Substitutions in a minibinder against TraK

The target is the type IV conjugative transfer system protein TraK from the Enterobacter cloacae complex.

Target sequence: MGRRADLRKNTGRTVRAVVNGQVPDDYQEYPVSRMPAYTPASDVRLTPERQFVGNHLRVVRYRMSNPGSITRSLRERDFWHKGVRAVMLSQNQLYAGGEGYAWIVFSDDGDTRP

Starting binder, 84 residues: PIIHVRILFDFEDDDDDDDDDDDDDRFVELEFTYDPGKDSPEDFIRRMIRLFRRRLRRYRKVDEDEREYLVEILRLLLRNFFNQ

Structure prediction before any mutation:
Amino acid sequence: MGRRADLRKNTGRTVRAVVNGQVPDDYQEYPVSRMPAYTPASDVRLTPERQFVGNHLRVVRYRMSNPGSITRSLRERDFWHKGVRAVMLSQNQLYAGGEGYAWIVFSDDGDTRP
Amino acid sequence: PIIHVRILFDFEDDDDDDDDDDDDDRFVELEFTYDPGKDSPEDFIRRMIRLFRRRLRRYRKVDEDEREYLVEILRLLLRNFFNQ
């Protein structure tokens, strides 16, 4: 029955705590001014609003806006970048001047490799 | 109003690389419809987590620790969705 006392074991306990909502127990909210560099492939402007860091993950909610003059179709893949583990969009298109939200999960320090 | 939720996950690379660039093998796309008239947020999250675990069992290179890691990500995203 020997379980390794490694990161995986602690991650299991942390996972149960994270599902409480609000700020998960092992996550801390950081000011968005400390955001890592991120450049999506789309022409949509991302403005970070909230950031939670912990458990080797970083979850950022961005307000996305379309500064252009045409409607933009959005694909989660357009936001994909090395280090991104998940992308969730509030909508699949943004009309000119429209706004929405993008939640992007980044790998923390362990997966910043190019 | 009915809300469509789409989430794209990138699998953490397993030791079993196939050199296949198929996006379906590397990415899991989940698409849900949230209807506030039919689902409470808590029931919706519980249902989505159950479906996601089932889907992840189809990937032999994803062990139990990796499944719970991905479930953590989904749960975090969905709770943020309803808190925002």
């Amino acid at each position: 029955m020997g379980r390794r006392a490694d990161l995986r074991k602690n991650t299991g306990r942390t996972v149960r705590a994270v599902v409480n909502g609000q700020v998960p127990d092992d996550y801390q909210e950081y000011p968005v001014s400390r955001m890592p560099a991120y450049t999506p492939a789309s022409d949509v402007r991302l403005t970070p609003e909230r950031q939670f860091v912990g458990n080797h993950l970083r979850v950022v909610r961005y307000r996305m806006s379309n500064p252009g003059s045409i409607t933009r179709s959005l694909r989660e893949r357009d936001f994909w970048h090395k280090g991104v583990r998940a992308v969730m969009l509030s909508q699949n298109q943004l009309y000119a001047g429209g706004e929405g939200y993008a939640w992007i999960v980044f790998s923390d320090d362990g997966d910043t490799r190019p | 109003p009915i809300i469509h939720v789409r989430i794209l996950f990138d699998f953490e690379d397993d030791d079993d690389d196939d050199d296949d660039d198929d996006d379906d093998d590397r990415f899991v796309e989940l698409e849900f419809t949230y209807d506030p008239g039919k689902d409470s947020p808590e029931d919706f999250i519980r249902r989505m987590i159950r479906l996601f675990r089932r889907r992840l069992r189809r990937y032999r290179k994803v062990d139990e620790d990796e499944r719970e890691y991905l479930v953590e990500i989904l749960r975090l995203l969905l709770r943020n969705f309803f808190n925002q």

All structures and binding outcomes here are computational predictions, and none comes from an assay.

The E12M+L77R+N83V variant's affinity is estimated to be far lower than that of the starting binder, the initial parent sequence. No reliable binding mode emerges. E12 and N83 are loop residues without stable target contacts, whereas L77, in helix 2, rests against target M88, W103 and V105. A charge in that hydrophobic patch is the likeliest problem.

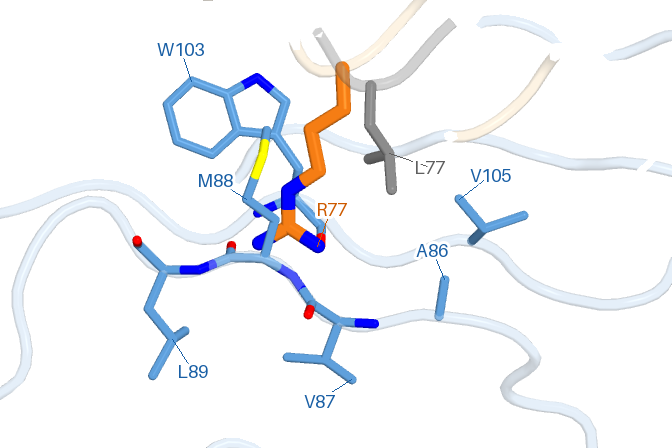
L77R overlaid on the parent pose near target M88, W103 and V105, with the old side chain gray, the new one orange and target residues blue. Each close-up shows one of several predicted models, with close polar atoms joined by dashes; the text goes by what most predictions agree on, which may be fewer bonds.

R6N+L8K+F27L+E72V is predicted to weaken binding. In strand 1, N6 gains a backbone hydrogen bond to target L89, and K8 keeps the one to target V87 while trading contact with target R77 for W80. L27 still touches target W80, but V72 cannot make the glutamate's hydrogen bond to target Y27. That loss may contribute, as may a lysine placed near target R77.

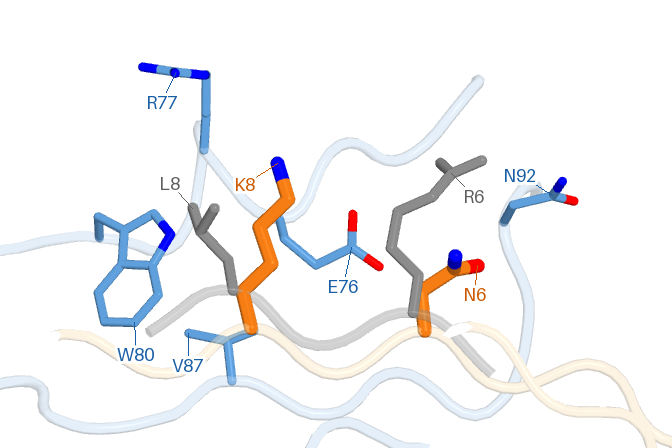
L8K and R6N with target E76, R77, W80 and V87.

As a result of E12K+D13F+F27M, predicted affinity increases, and this becomes the parent sequence. Loop residue K12 now reaches target R85, F13 has no stable contact, and M27 in strand 2 meets target W80 as the phenylalanine did. These modest differences do not clearly explain the gain.

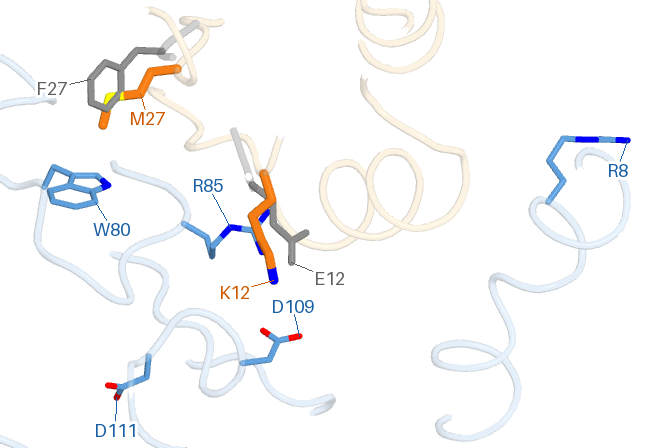
E12K and F27M with target W80, R85 and D109.

The I7V+E72M+L77I variant's engagement with the target likely fades. V7 and I77 keep their predecessors' hydrophobic partners, while M72 exchanges the hydrogen bond to target Y27 for contact with target N55. The binder also shifts, costing D10 its packing against target R85 and E66 its salt bridge to that arginine. Even conservative changes may disturb the fit here.

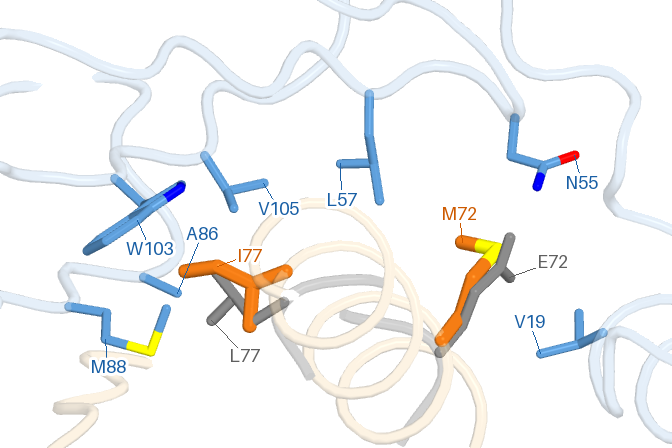
L77I and E72M with target N55, M88, W103 and V105.

The L8E+I73V+F81N+Q84R combination severely compromises predicted affinity, leaving no dependable model of the complex. Q84 only grazes the target, but the others have clear roles: L8 lies against target E76 and R77, I73 against target L57, R85 and V105, and F81 against target M88 and W103. Losing nonpolar surface at all three probably adds up.

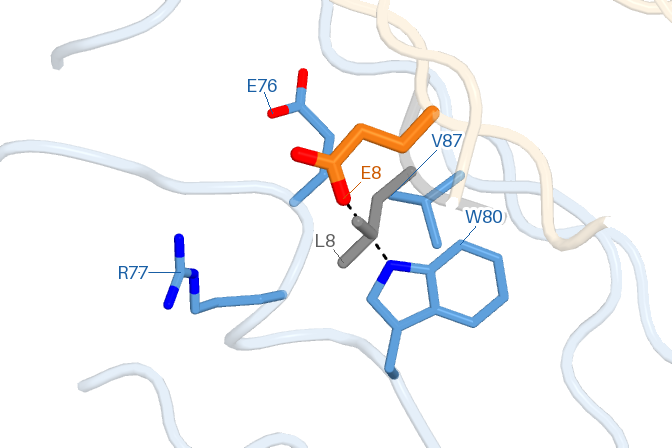
L8E with target E76, R77, W80 and V87.

The E68Y+I73F+L76I+F81V variant's affinity is estimated to be far below that of the parent sequence, and its placement is uncertain. E68 is peripheral, while L76 normally contacts target Y27 and V59. Positions 73, 76 and 81 all stay hydrophobic but change size or branching, which suggests that shape matters along helix 2.

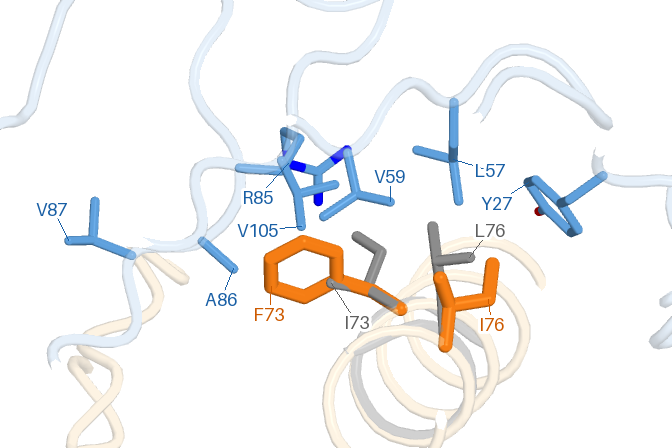
I73F and L76I overlaid on the parent pose near target Y27, L57, V59 and V105.

I73N is predicted to weaken binding drastically, with no credible docked arrangement. This single substitution isolates the isoleucine's importance. Asparagine is not much smaller, but its amide needs hydrogen bond partners that the side chains of target L57 and V105 cannot supply.

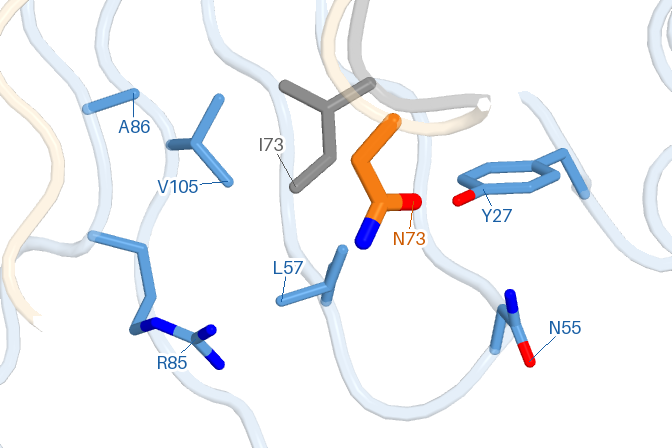
I73N with target L57, R85 and V105.

As a result of L77F, predicted affinity decreases sharply, and the binder finds no convincing position. Phenylalanine is still hydrophobic, so I infer that its rigid ring does not fit the space leucine fills among target M88, W103 and V105.

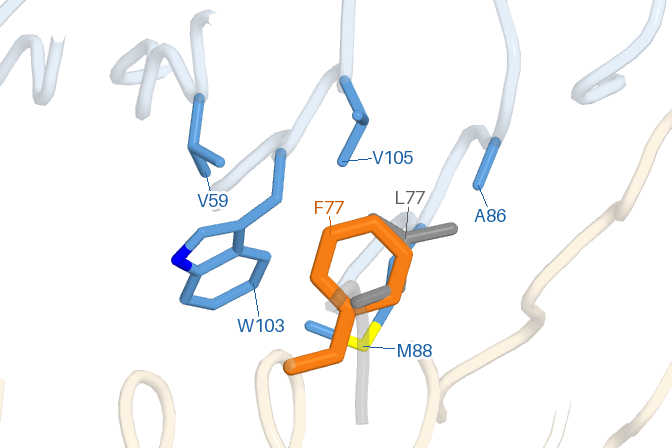
L77F with target M88, W103 and V105.

The E66K+E72D+L77F variant's engagement likely fades a great deal, again without a trustworthy complex. E66K reverses a charge that pairs with target R85, and E72D shortens the side chain that bonds to target Y27. Since L77F is so damaging alone, we learn little about those two.

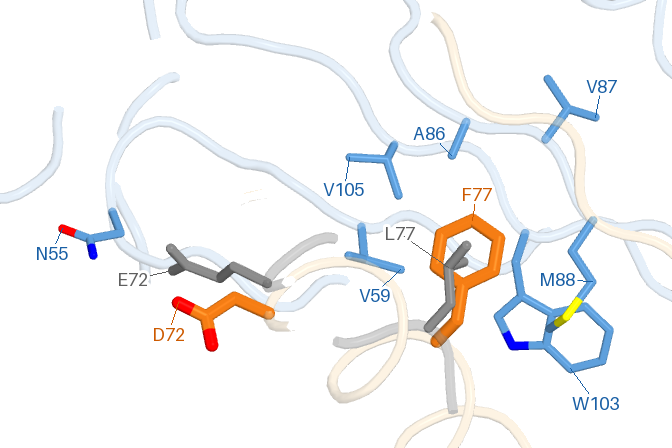
L77F and E72D with target N55, M88, W103 and V105.

The I73R mutation heavily compromises predicted affinity. Where isoleucine sits against target L57, R85 and V105, arginine only skims target N55, H56 and L57. The binder moves, gaining contacts such as a salt bridge from D65 to target R16, but losing the backbone hydrogen bond from L8 to target V87 and one from D10 to target R85. A poor fit in the helix apparently unseats the strand too.

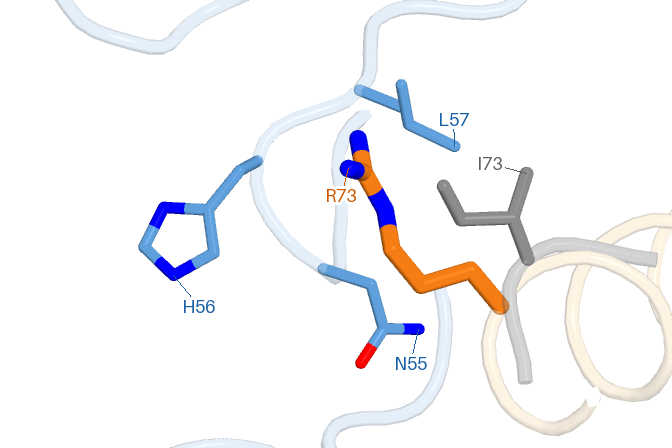
I73R near target N55, H56 and L57, with the old binder overlaid on the new pose.

The I7W+E64Q+E68Q variant's affinity is estimated to be much lower than that of the parent sequence, and no binding mode is well supported. The two glutamates have little or no target contact, whereas I7 touches target M88 from strand 1. Crowding by the large indole is my best guess.

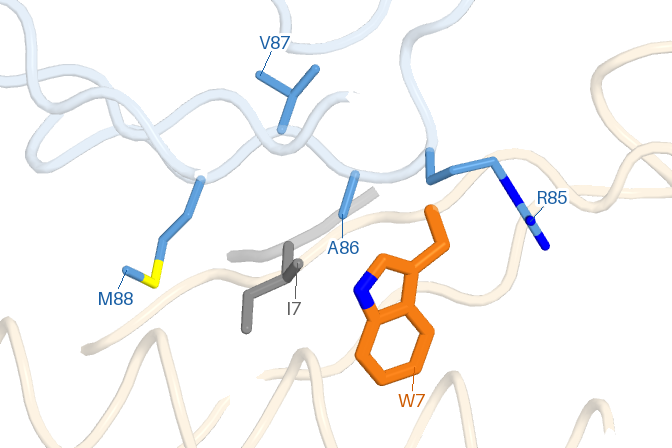
I7W overlaid on the parent pose near target A86, V87 and M88.

Y69S+L76D+R79K+Q84A is predicted to weaken binding greatly, leaving the complex poorly defined. Y69S removes a ring lying against target L57 and R85, and L76D puts a carboxylate beside target Y27 and V59. Both look more disruptive than conservatively replacing R79, which touches target P24, or trimming the peripheral Q84.

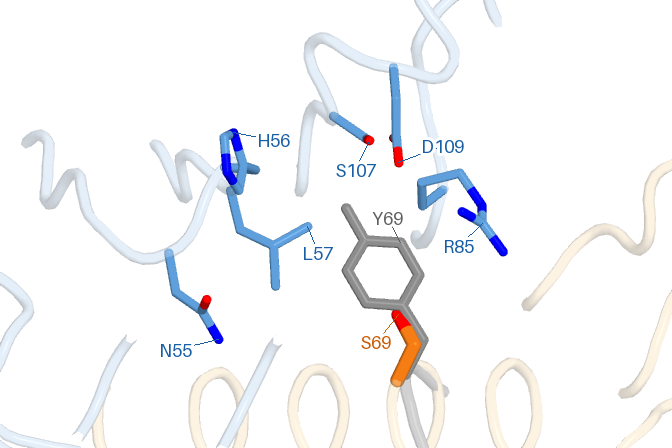
Y69S overlaid on the parent pose near target H56, L57 and R85.

As a result of D10F, predicted affinity increases greatly, and this becomes the parent sequence. The aspartate in strand 1 hydrogen bonds to target W80 and touches both W80 and R85. Phenylalanine gives up that bond but keeps both contacts, adds target V84 and preserves the backbone bonds to R85. Although binder M27 loses touch with W80, the ring's broad nonpolar surface seems to more than compensate.

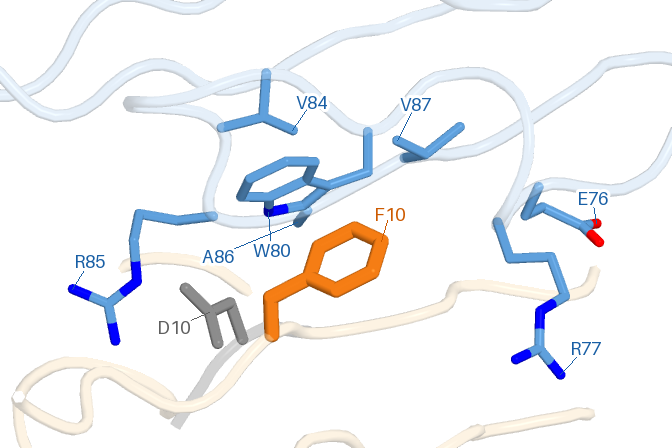
D10F with target W80, V84, R85 and A86.

The E66R+I73Q+L76I variant's engagement likely fades markedly. R66 loses the salt bridge to target R85. Q73 gains a hydrogen bond to that arginine but leaves target V105, and I76 keeps target Y27 while losing L57 and V59. The binder shifts as well. The new polar bond appears to be a poor trade for the lost packing and charge pairing.

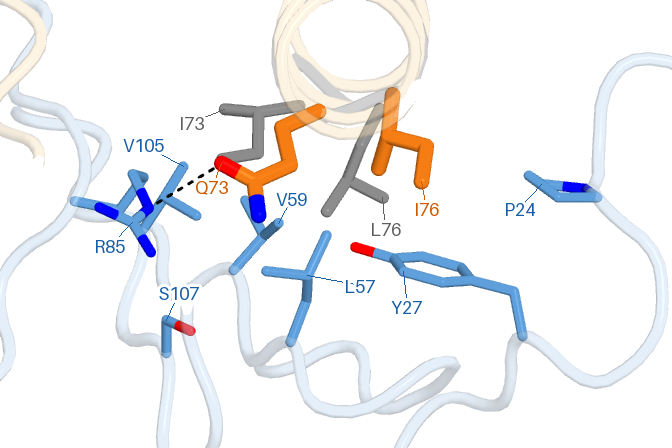
I73Q and L76I with target Y27, L57, V59, R85 and V105.

The D24E+D63S+N80L+F81R combination boosts predicted affinity and becomes the parent sequence. Positions 24 and 63 have no stable target contact before or after. In helix 2, N80 touches only target F52, whereas L80 also reaches target P24, V59 and W103. R81 keeps target M88 and regains W103, and binder Y69 adds a hydrogen bond to the backbone of target H56. Leucine filling a hydrophobic gap is an attractive explanation, though it is not tested alone.

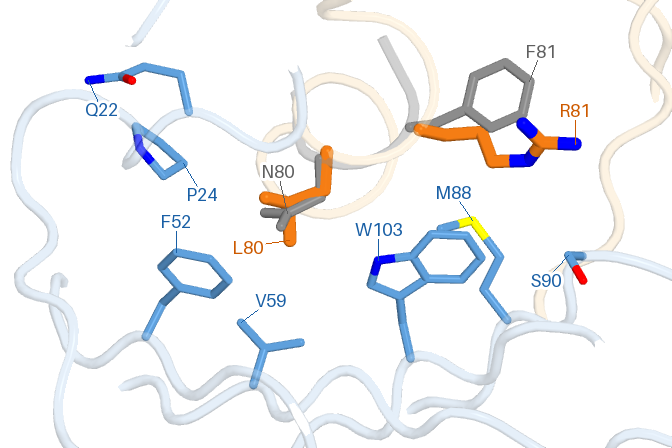
N80L and F81R near target P24, F52, V59, M88 and W103, with the old binder overlaid on the new pose.

The R6L+F11I+R46Q+E72F variant's affinity is estimated to be lower than that of the parent sequence. L6 still touches target E76 but cannot form the arginine's salt bridge. F72 lies against target Y27, N55 and L57, at the cost of the glutamate's hydrogen bonds to Y27 and N55. Positions 11 and 46 make little or no contact, so the lost polar interactions are the likelier cause.

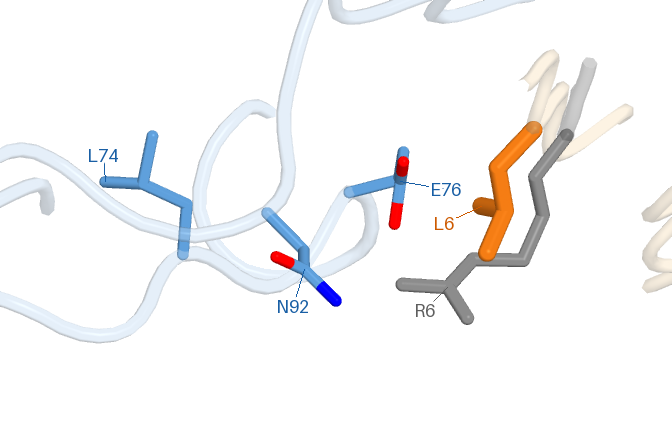
R6L with target L74, E76 and N92.

K12E leaves predicted binding essentially unchanged, and the parent sequence keeps K12. The lysine only brushes target R85 and G110. Glutamate forms a salt bridge with R85 but also sits near target D109, so attraction and repulsion may cancel. This also casts doubt on E12K as the source of the earlier gain.

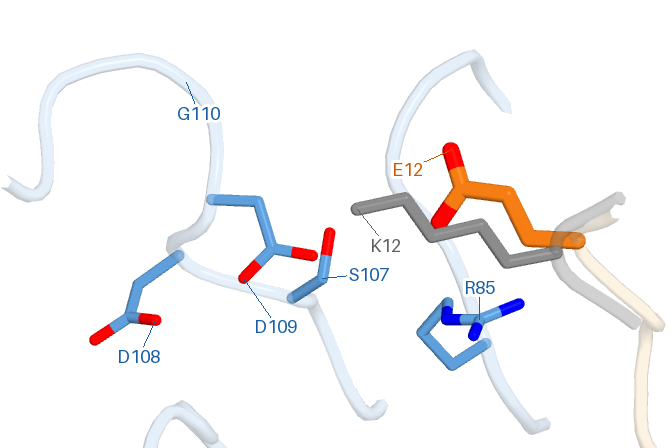
K12E with target R85, D109 and G110.

As a result of F10M+R46N+E66Y+N83G, predicted affinity decreases steeply. M10 retains target W80 and R85 but loses V84, A86 and a backbone hydrogen bond to R85. Y66 forfeits the salt bridge to R85, and binder Y69 comes away from target H56. With positions 46 and 83 hardly involved, the changes at 10 and 66 are the main suspects.

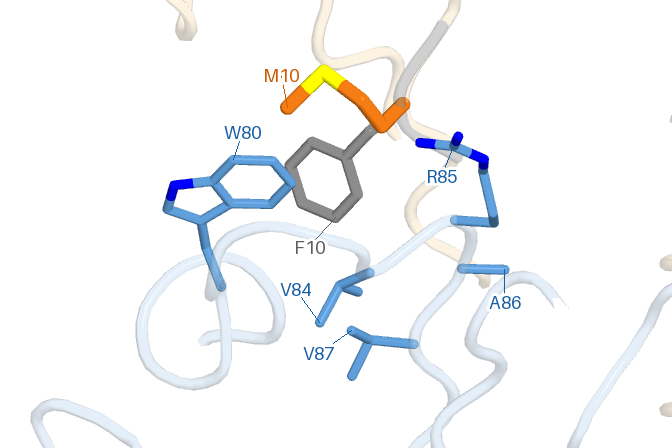
F10M with target W80, V84, R85 and A86.

The F10P variant's engagement likely fades. Proline still touches target W80, V84 and R85, but the backbone hydrogen bonds to R85 disappear, consistent with its lack of an amide hydrogen. Contact with target A86, the E66 salt bridge and the bond from Y69 to target H56 go too. Position 10 seems to need a backbone able to pair as well as a nonpolar side chain.

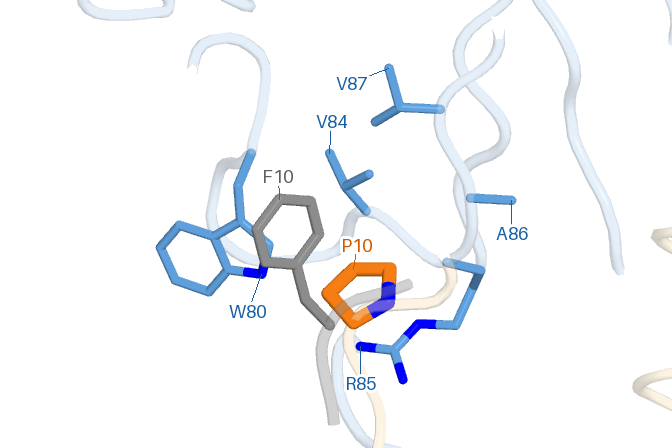
F10P with target W80, V84, R85 and A86.

The best design overall carries D10F+E12K+D13F+D24E+F27M+D63S+N80L+F81R. It is predicted to bind far more strongly than the starting binder, with a confidently modelled interface.

Final binder: PIIHVRILFFFKFDDDDDDDDDDEDRMVELEFTYDPGKDSPEDFIRRMIRLFRRRLRRYRKVSEDEREYLVEILRLLLRLRFNQ

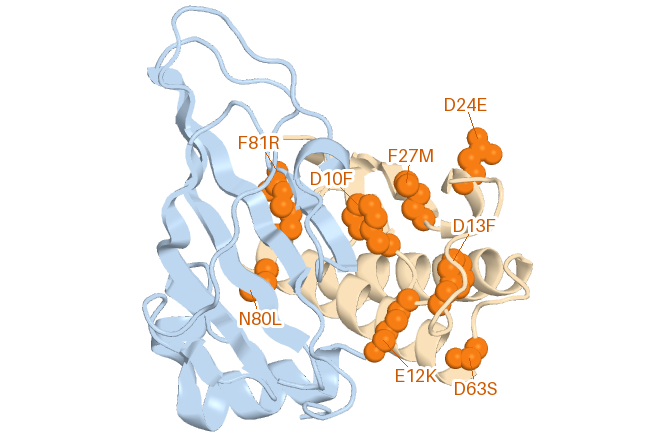
The final complex, with the target pale blue, the binder pale orange and the side chains that differ from the start as orange spheres.

The predictions favor a binder that pairs a strand with TraK and lays a helix alongside. In the strand, keep the backbone hydrogen bonds from positions 8 and 10 to target V87 and R85, with a modest aliphatic residue at 7 against target M88. Phenylalanine at 10, against target W80, V84, R85 and A86, is the clearest single gain.

In the helix, they favor closely fitting aliphatic residues: I73 against target L57 and V105, L77 against target M88, W103 and V105, and, on less direct evidence, L76 and L80 around target P24 and V59. Around this core, the best design pairs R6 with target E76, E66 with target R85, Y69 with target H56, and E72 with target Y27 and N55, although none of these positions is varied alone. Position 81 accommodates arginine, and 12 accepts either charge. Avoid polar or charged residues at 73, an aromatic ring and probably a charge at 77, and proline at 10.